Nanobody variants against a molybdopterin synthase sulfur carrier subunit

A surface that mixes leucine and aromatic side chains with threonines, glutamines and exposed backbone poses a double problem. A binder must cover the nonpolar parts while replacing the hydrogen bonds that the polar parts make with water. Here that surface spans strands, loops and a helix of the molybdopterin synthase sulfur carrier subunit from Planctomycetaceae, and the binder is a nanobody. All structures and binding effects come from computer modelling, and none is measured.

Target sequence: MNNTSTITIRLFATLREIVGQDQLTFLWHDGLTIAELKQTLLQTYPELEPQFKAIMMARNCSYCKEAQVLQPDDEIAFIPPVSGG

Starting nanobody: QVQLQESGGGLVQAGGSLRLSCAGSGRFDSISQMAWFRQAPGKEREFVSSILWRGNSGVYRDSVKGRFTIARDNAANAVYLQMNSLKPEDTAVYYCAALDEGTAKVYWGQGTQVTVSS

Here is the predicted structure of the unmutated complex.
Amino acid sequence: MNNTSTITIRLFATLREIVGQDQLTFLWHDGLTIAELKQTLLQTYPELEPQFKAIMMARNCSYCKEAQVLQPDDEIAFIPPVSGG
Amino acid sequence: QVQLQESGGGLVQAGGSLRLSCAGSGRFDSISQMAWFRQAPGKEREFVSSILWRGNSGVYRDSVKGRFTIARDNAANAVYLQMNSLKPEDTAVYYCAALDEGTAKVYWGQGTQVTVSS
């Protein structure tokens, strides 16, 4: 009955400053995508919305897209662009 | 430690409504997310809805969007699930879950039965 896992989100640079933490944990559920994680974060941290326009995303150190379906214990990085660009 | 108790389940006709409650006790200081899952006989537990403990709107599985609404009451350490336009396929035991950000542990309630008759 207690068979549930989580997702770890790593936050860098401006995203870390907005959230105030370098890591967040979310409940995993079947069918969870990165698009859903982004939507969920925007509820608490609406200042992330402009940052998400140019963000790169990695799942377990491999670049991926918003439609990526997540597995239990996945580690997701949101990597903002370098400045000057 | 966190303990969760669901209530509000029952038998209802298709098209009807029920409101589930999940009352939490214990230390909620580091609870970051609350959720509802459900499990029908012979099936795996499936996600229904979740809400960040500091968020204003929920996330829902596609089949319940527009019919179910999750709400939180932080002062009462509680979450609710308003279920409208119920269908027989919504029949399941509904479980409340809470994520403790500090320990990454998930706490579960014992479940409440929802039965939707056609």

Numbering runs sequentially along each chain and follows no antibody scheme. Edits are always in the nanobody, and each variant is compared with the parent sequence, the best design so far.

Q33E, in CDR1, is predicted to leave the stability of the complex about unchanged. Like glutamine, glutamate packs on target L27 and hydrogen-bonds to its backbone, so either an amide or a carboxylate seems to serve. Binder E101 loses some contact with target L24 and T25, at no evident cost. The parent sequence stays.

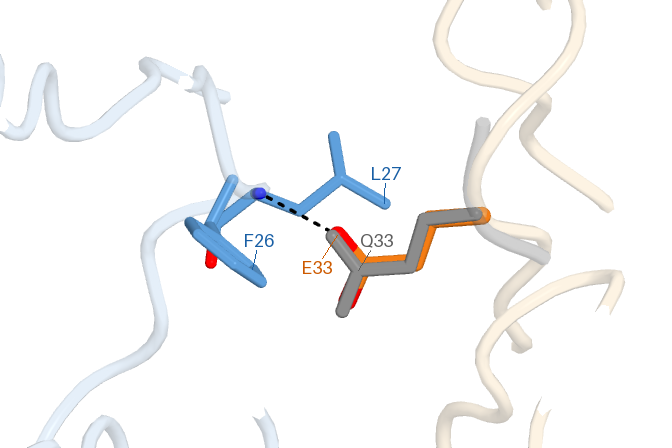
Q33E beside target F26 and L27, with the old side chain gray, the new one orange and target residues blue. Dashes in these pictures mark polar contacts in a single prediction; only those that persist from model to model count as bonds in the text.

L99I+V106I, both in CDR3, is expected to be a weaker binder and is dropped. In the parent sequence, L99 lies against target T25, F26 and L27, and V106 against target T4 and L27. The variant cannot be placed reliably. Branching nearer the backbone at 99 or added bulk at 106 could be responsible.

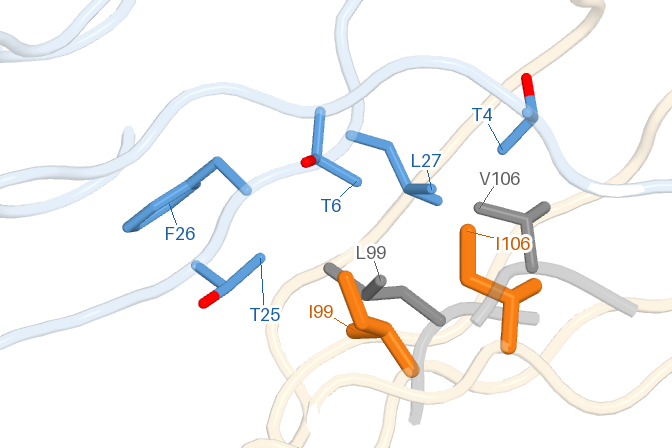
L99I+V106I with target T4, T6 and T25 to L27.

E101D, in CDR3, is expected to bind about as well as the parent sequence, which is retained. The shorter acid keeps the hydrogen bonds to the side chain and backbone of target T25. It gives up packing on target L24 and T25 but bonds to target Q21, apparently an even trade.

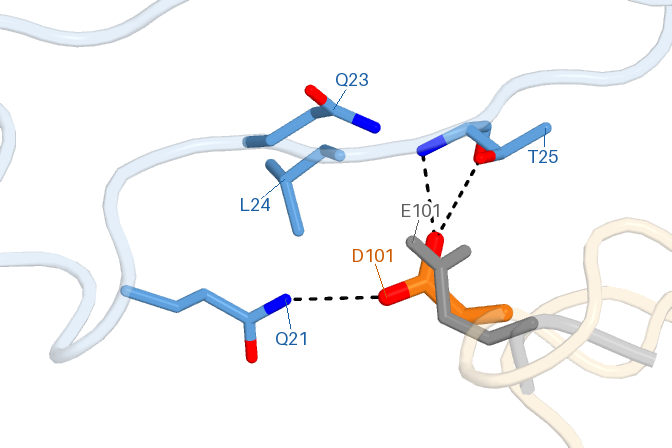
E101D with target Q21 and Q23 to T25.

G58Y+V59S+V106H is predicted to destabilize the complex severely and is discarded. In CDR2, G58 only grazes target Q43, while V59 rests on target E36. The edits put a ring in place of a flexible glycine and make two valine positions polar. With no dependable model of the complex, the damage cannot be assigned to any one.

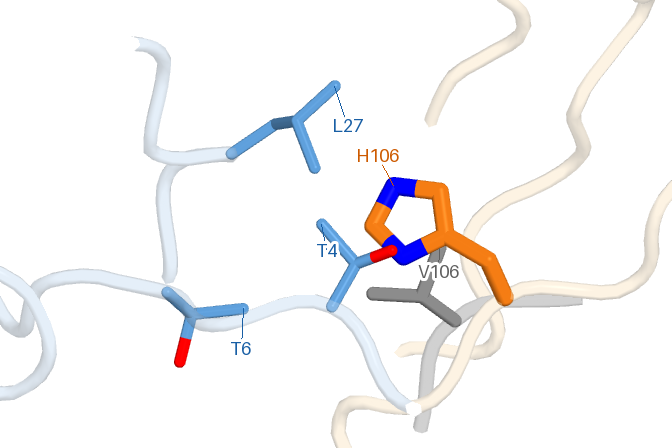
V106H with target T4, T6 and L27.

R54H, in CDR2, has a neutral predicted effect and is not kept. Arginine and histidine each just brush T44 on the target helix, so the position probably contributes little in this parent sequence.

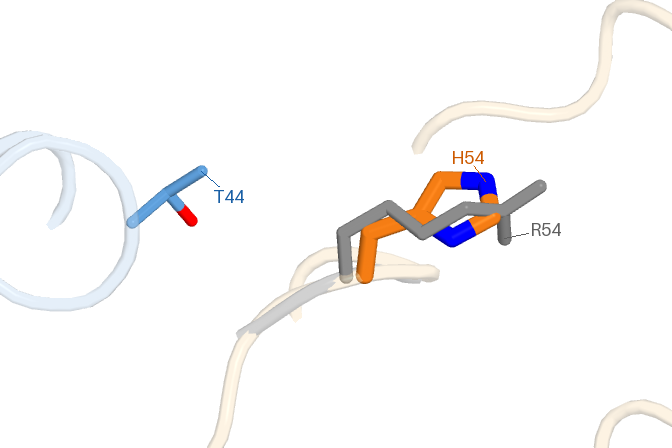
R54H beside target T44.

Q33E+L99A+E101N is predicted to stabilize the complex and becomes the parent sequence. E33 keeps the bond to the target L27 backbone and now packs on target F26. A99 still touches target T25 and L27. N101 retains the bonds to target T25 and adds others to target Q21 and Q23, plausibly because an amide can donate as well as accept.

Elsewhere, binder S32 bonds to the target T25 backbone, binder A97 meets target L27 and binder L52 reaches target L41, while binder S57 and V59 lose contacts with the helix. Q33E was neutral alone, which points to the CDR3 edits or the combination without singling out either.

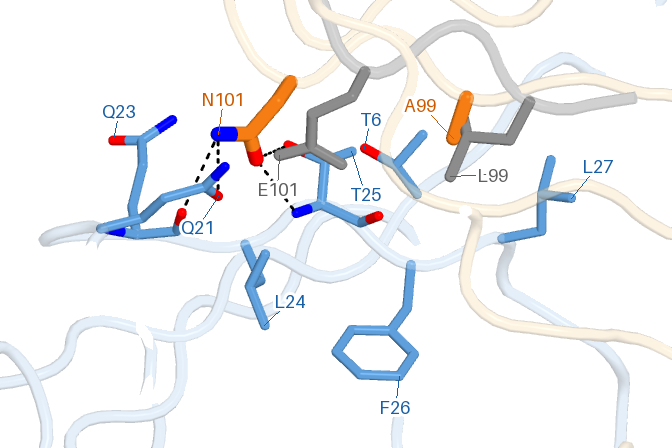
E101N and L99A with target T6, Q21 and Q23 to L27.

With E33L, the nanobody is expected to be a weaker binder, so glutamate stays. Leucine packs on target F26 and L27, but its side chain cannot hydrogen-bond to the L27 backbone. Glutamine and glutamate both make that bond, suggesting that it matters more than extra nonpolar contact.

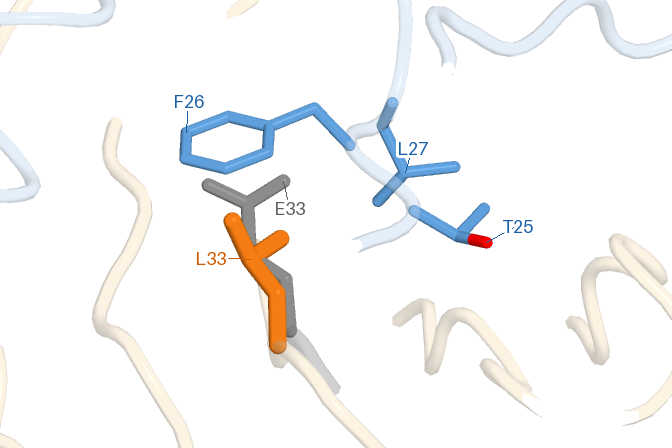
E33L against target T25, F26 and L27.

N101F+A104S, in CDR3, is predicted to destabilize the complex greatly and is set aside. No trustworthy pose emerges. Phenylalanine cannot make the side-chain bonds that N101 forms along target Q21 to T25, while A104 has only marginal contact with target T6 and T25. The edit at 101 is thus the likelier cause, though it is not tested alone.

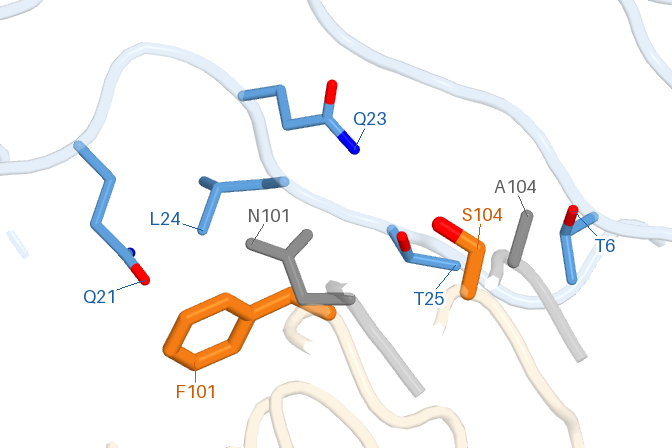
N101F+A104S with target T6, Q21 and Q23 to T25.

A99T is expected to be a much weaker binder and is not carried forward. Alanine sits against target T25 and L27, and the threonine variant has no reliable placement. Size alone is a poor explanation, since leucine fits here in the starting design. Threonine and the earlier isoleucine both branch at the beta carbon, a shape this position may not accommodate.

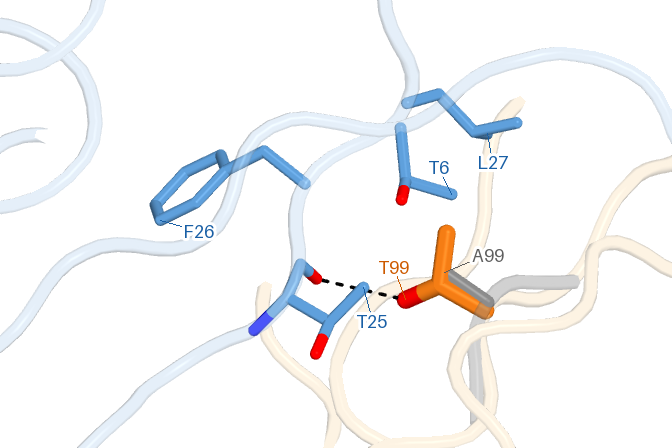
A99T with target T6 and T25 to L27.

For L52I+V106I, the prediction is a strongly destabilized complex, and the parent sequence stands. L52, in CDR2, fits among target F26, T40, L41 and T44, whereas isoleucine misses L41. I106 adds target S5 and T6 to valine's contacts. Binder F37 loses target H29, and binder V59 shifts from target T40 to E36. These changes suggest a poorer seating but do not fully explain so large a loss.

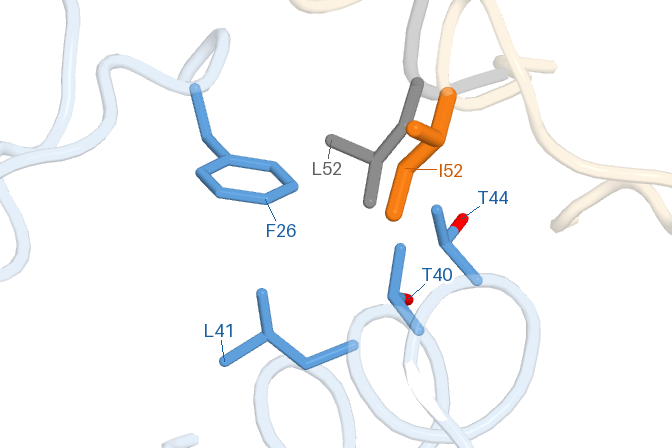
L52I among target F26, T40, L41 and T44.

V106Y is predicted to destabilize the complex and is rejected. Tyrosine leaves target T4 and L27 to lie on target N3, S5 and T6, and binder N101 loses a backbone hydrogen bond to target Q23. The ring may be too large for valine's space, disturbing the rest of CDR3.

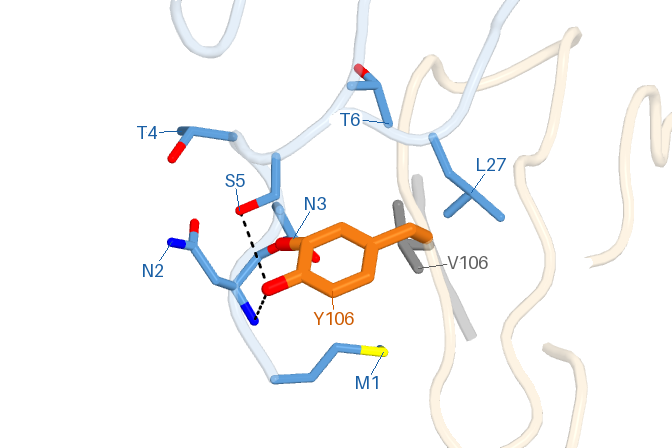
V106Y with target M1 to T6 and L27.

A97L+A104L, in CDR3, is expected to be a far weaker binder and is also dropped. A97 already touches target L27, and A104 lies just off target T6 and T25. Crowding by either leucine is plausible, but the variant's position on the target is too uncertain to tell.

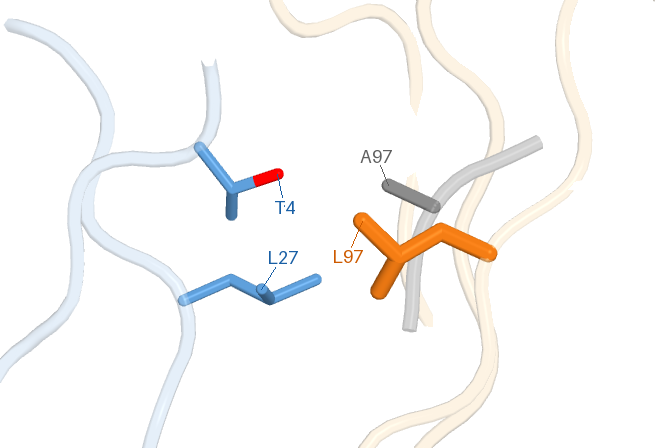
A97L near target T4 and L27.

S32D+S57V is expected to be a stronger binder and becomes the parent sequence. In CDR1, aspartate keeps serine's bond to the target T25 backbone, adds a bond to target Q21 and packs on target L24 and T25. In CDR2, valine packs on target Q43, which serine hardly reached. Binder R54 also bonds to target Q21, while binder N101 gives up target L24 and the T25 backbone. Either edit could supply the gain.

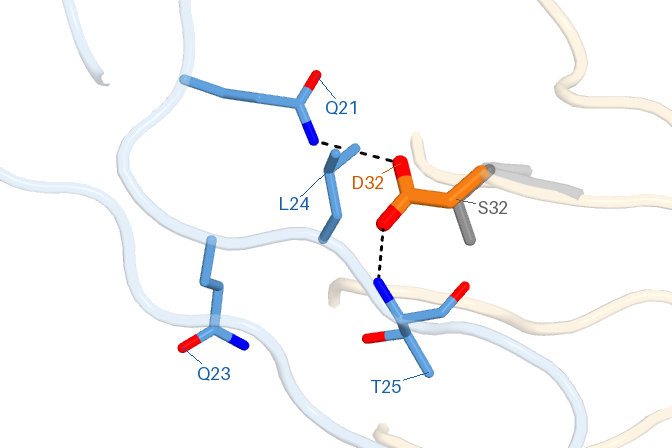
S32D with target Q21 and Q23 to T25.

V106A is predicted to stabilize the complex and is carried forward. Valine packs on target L27, whereas alanine only skims it and target N3, S5 and T6. However, binder A99 gains contact with target F26, and the backbone of binder A104 bonds to target T6. A smaller side chain seems to let CDR3 settle against the target, consistent with the losses in variants carrying isoleucine, histidine or tyrosine here.

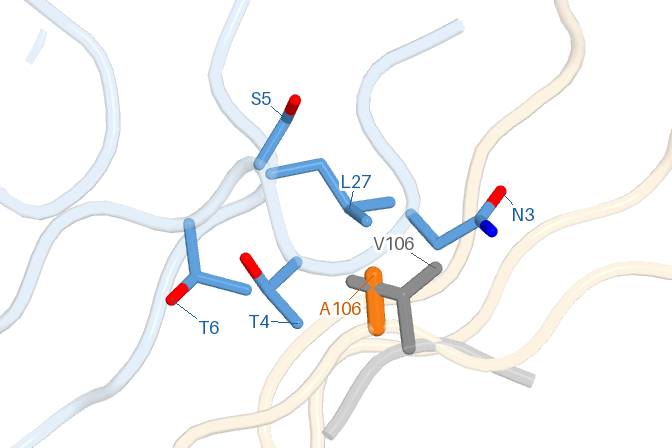
V106A with target N3 to T6 and L27.

D32Y+L52F+A106G is expected to be a weaker binder and is not adopted. Y32 still bonds to target Q21 but loses the T25 backbone, which binder N101 picks up. F52 extends to target L24 and Y45, and G106 makes a backbone-to-backbone bond with target T4. Meanwhile, binder F37 loses target L27 and binder V59 loses target T40. The new contacts apparently fail to compensate, and no single edit can be blamed.

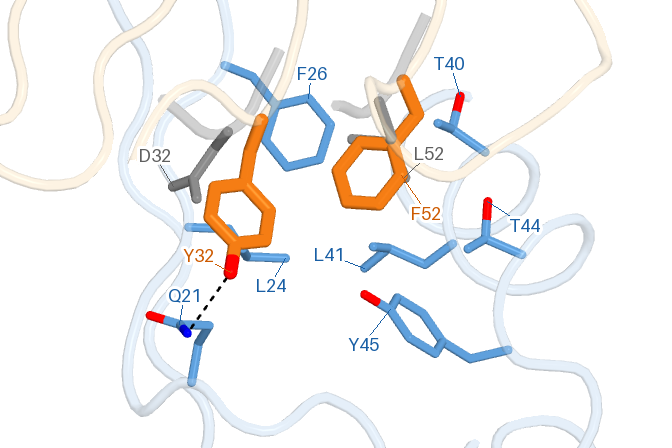
L52F and D32Y with target Q21, L24, F26, T40, L41, T44 and Y45.

E33L+A106Y is predicted to destabilize the complex sharply, leaving the parent sequence in place. No credible pose is found. Leucine removes the side chain that bonds to the target L27 backbone, and tyrosine brings bulk where alanine scarcely meets the target. Each residue was unfavorable alone in an earlier parent sequence, so both probably contribute.

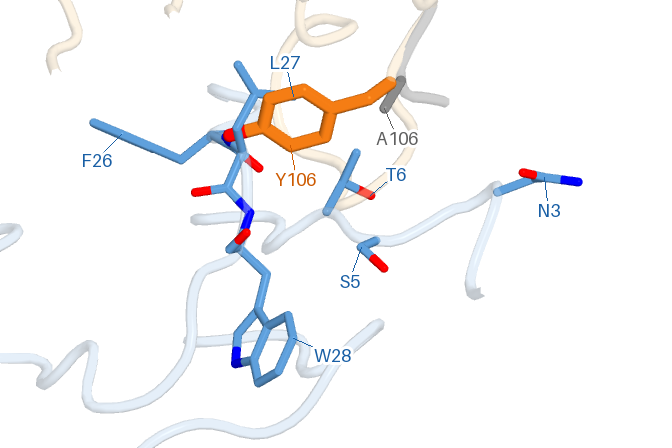
A106Y, laid onto the earlier design's pose, with target N3, S5, T6 and F26 to W28.

The best design is S32D+Q33E+S57V+L99A+E101N+V106A. It is expected to be a much stronger binder than the starting nanobody, and its interface is modelled with confidence.

Final nanobody: QVQLQESGGGLVQAGGSLRLSCAGSGRFDSIDEMAWFRQAPGKEREFVSSILWRGNVGVYRDSVKGRFTIARDNAANAVYLQMNSLKPEDTAVYYCAAADNGTAKAYWGQGTQVTVSS

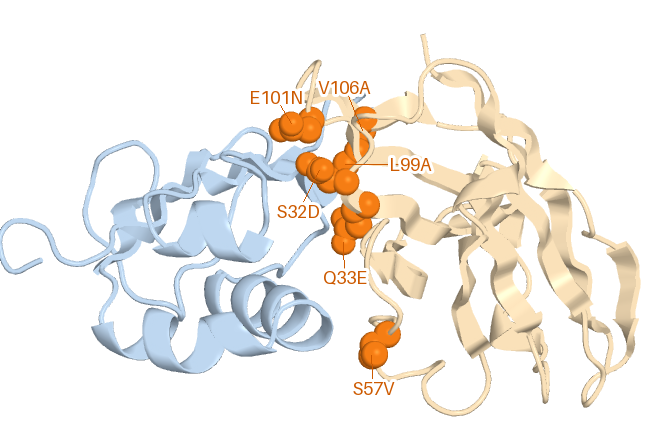
The final complex, with the target pale blue, the binder pale orange and side chains that differ from the start as orange spheres.

The predictions favor a binder that offers polar partners along target Q21 to L27. Binder D32 bonds to target Q21 and the T25 backbone, E33 to the target L27 backbone, and N101 to target Q23. Nonpolar side chains cover the neighboring surface: binder L52 sits between target F26 and the helix, V57 and V59 rest on target Q43 and T40, and framework F37 and F47 meet target H29.

In CDR3, the predictions favor small side chains, with alanine at 97, 99, 104 and 106 facing target T6 and T25 to L27. They argue against leucine at 33, beta branching at 99 and a large ring at 106. On weaker evidence from combined edits, they also disfavor replacing L52, putting an aromatic residue at 32 or 101, and enlarging 97 or 104.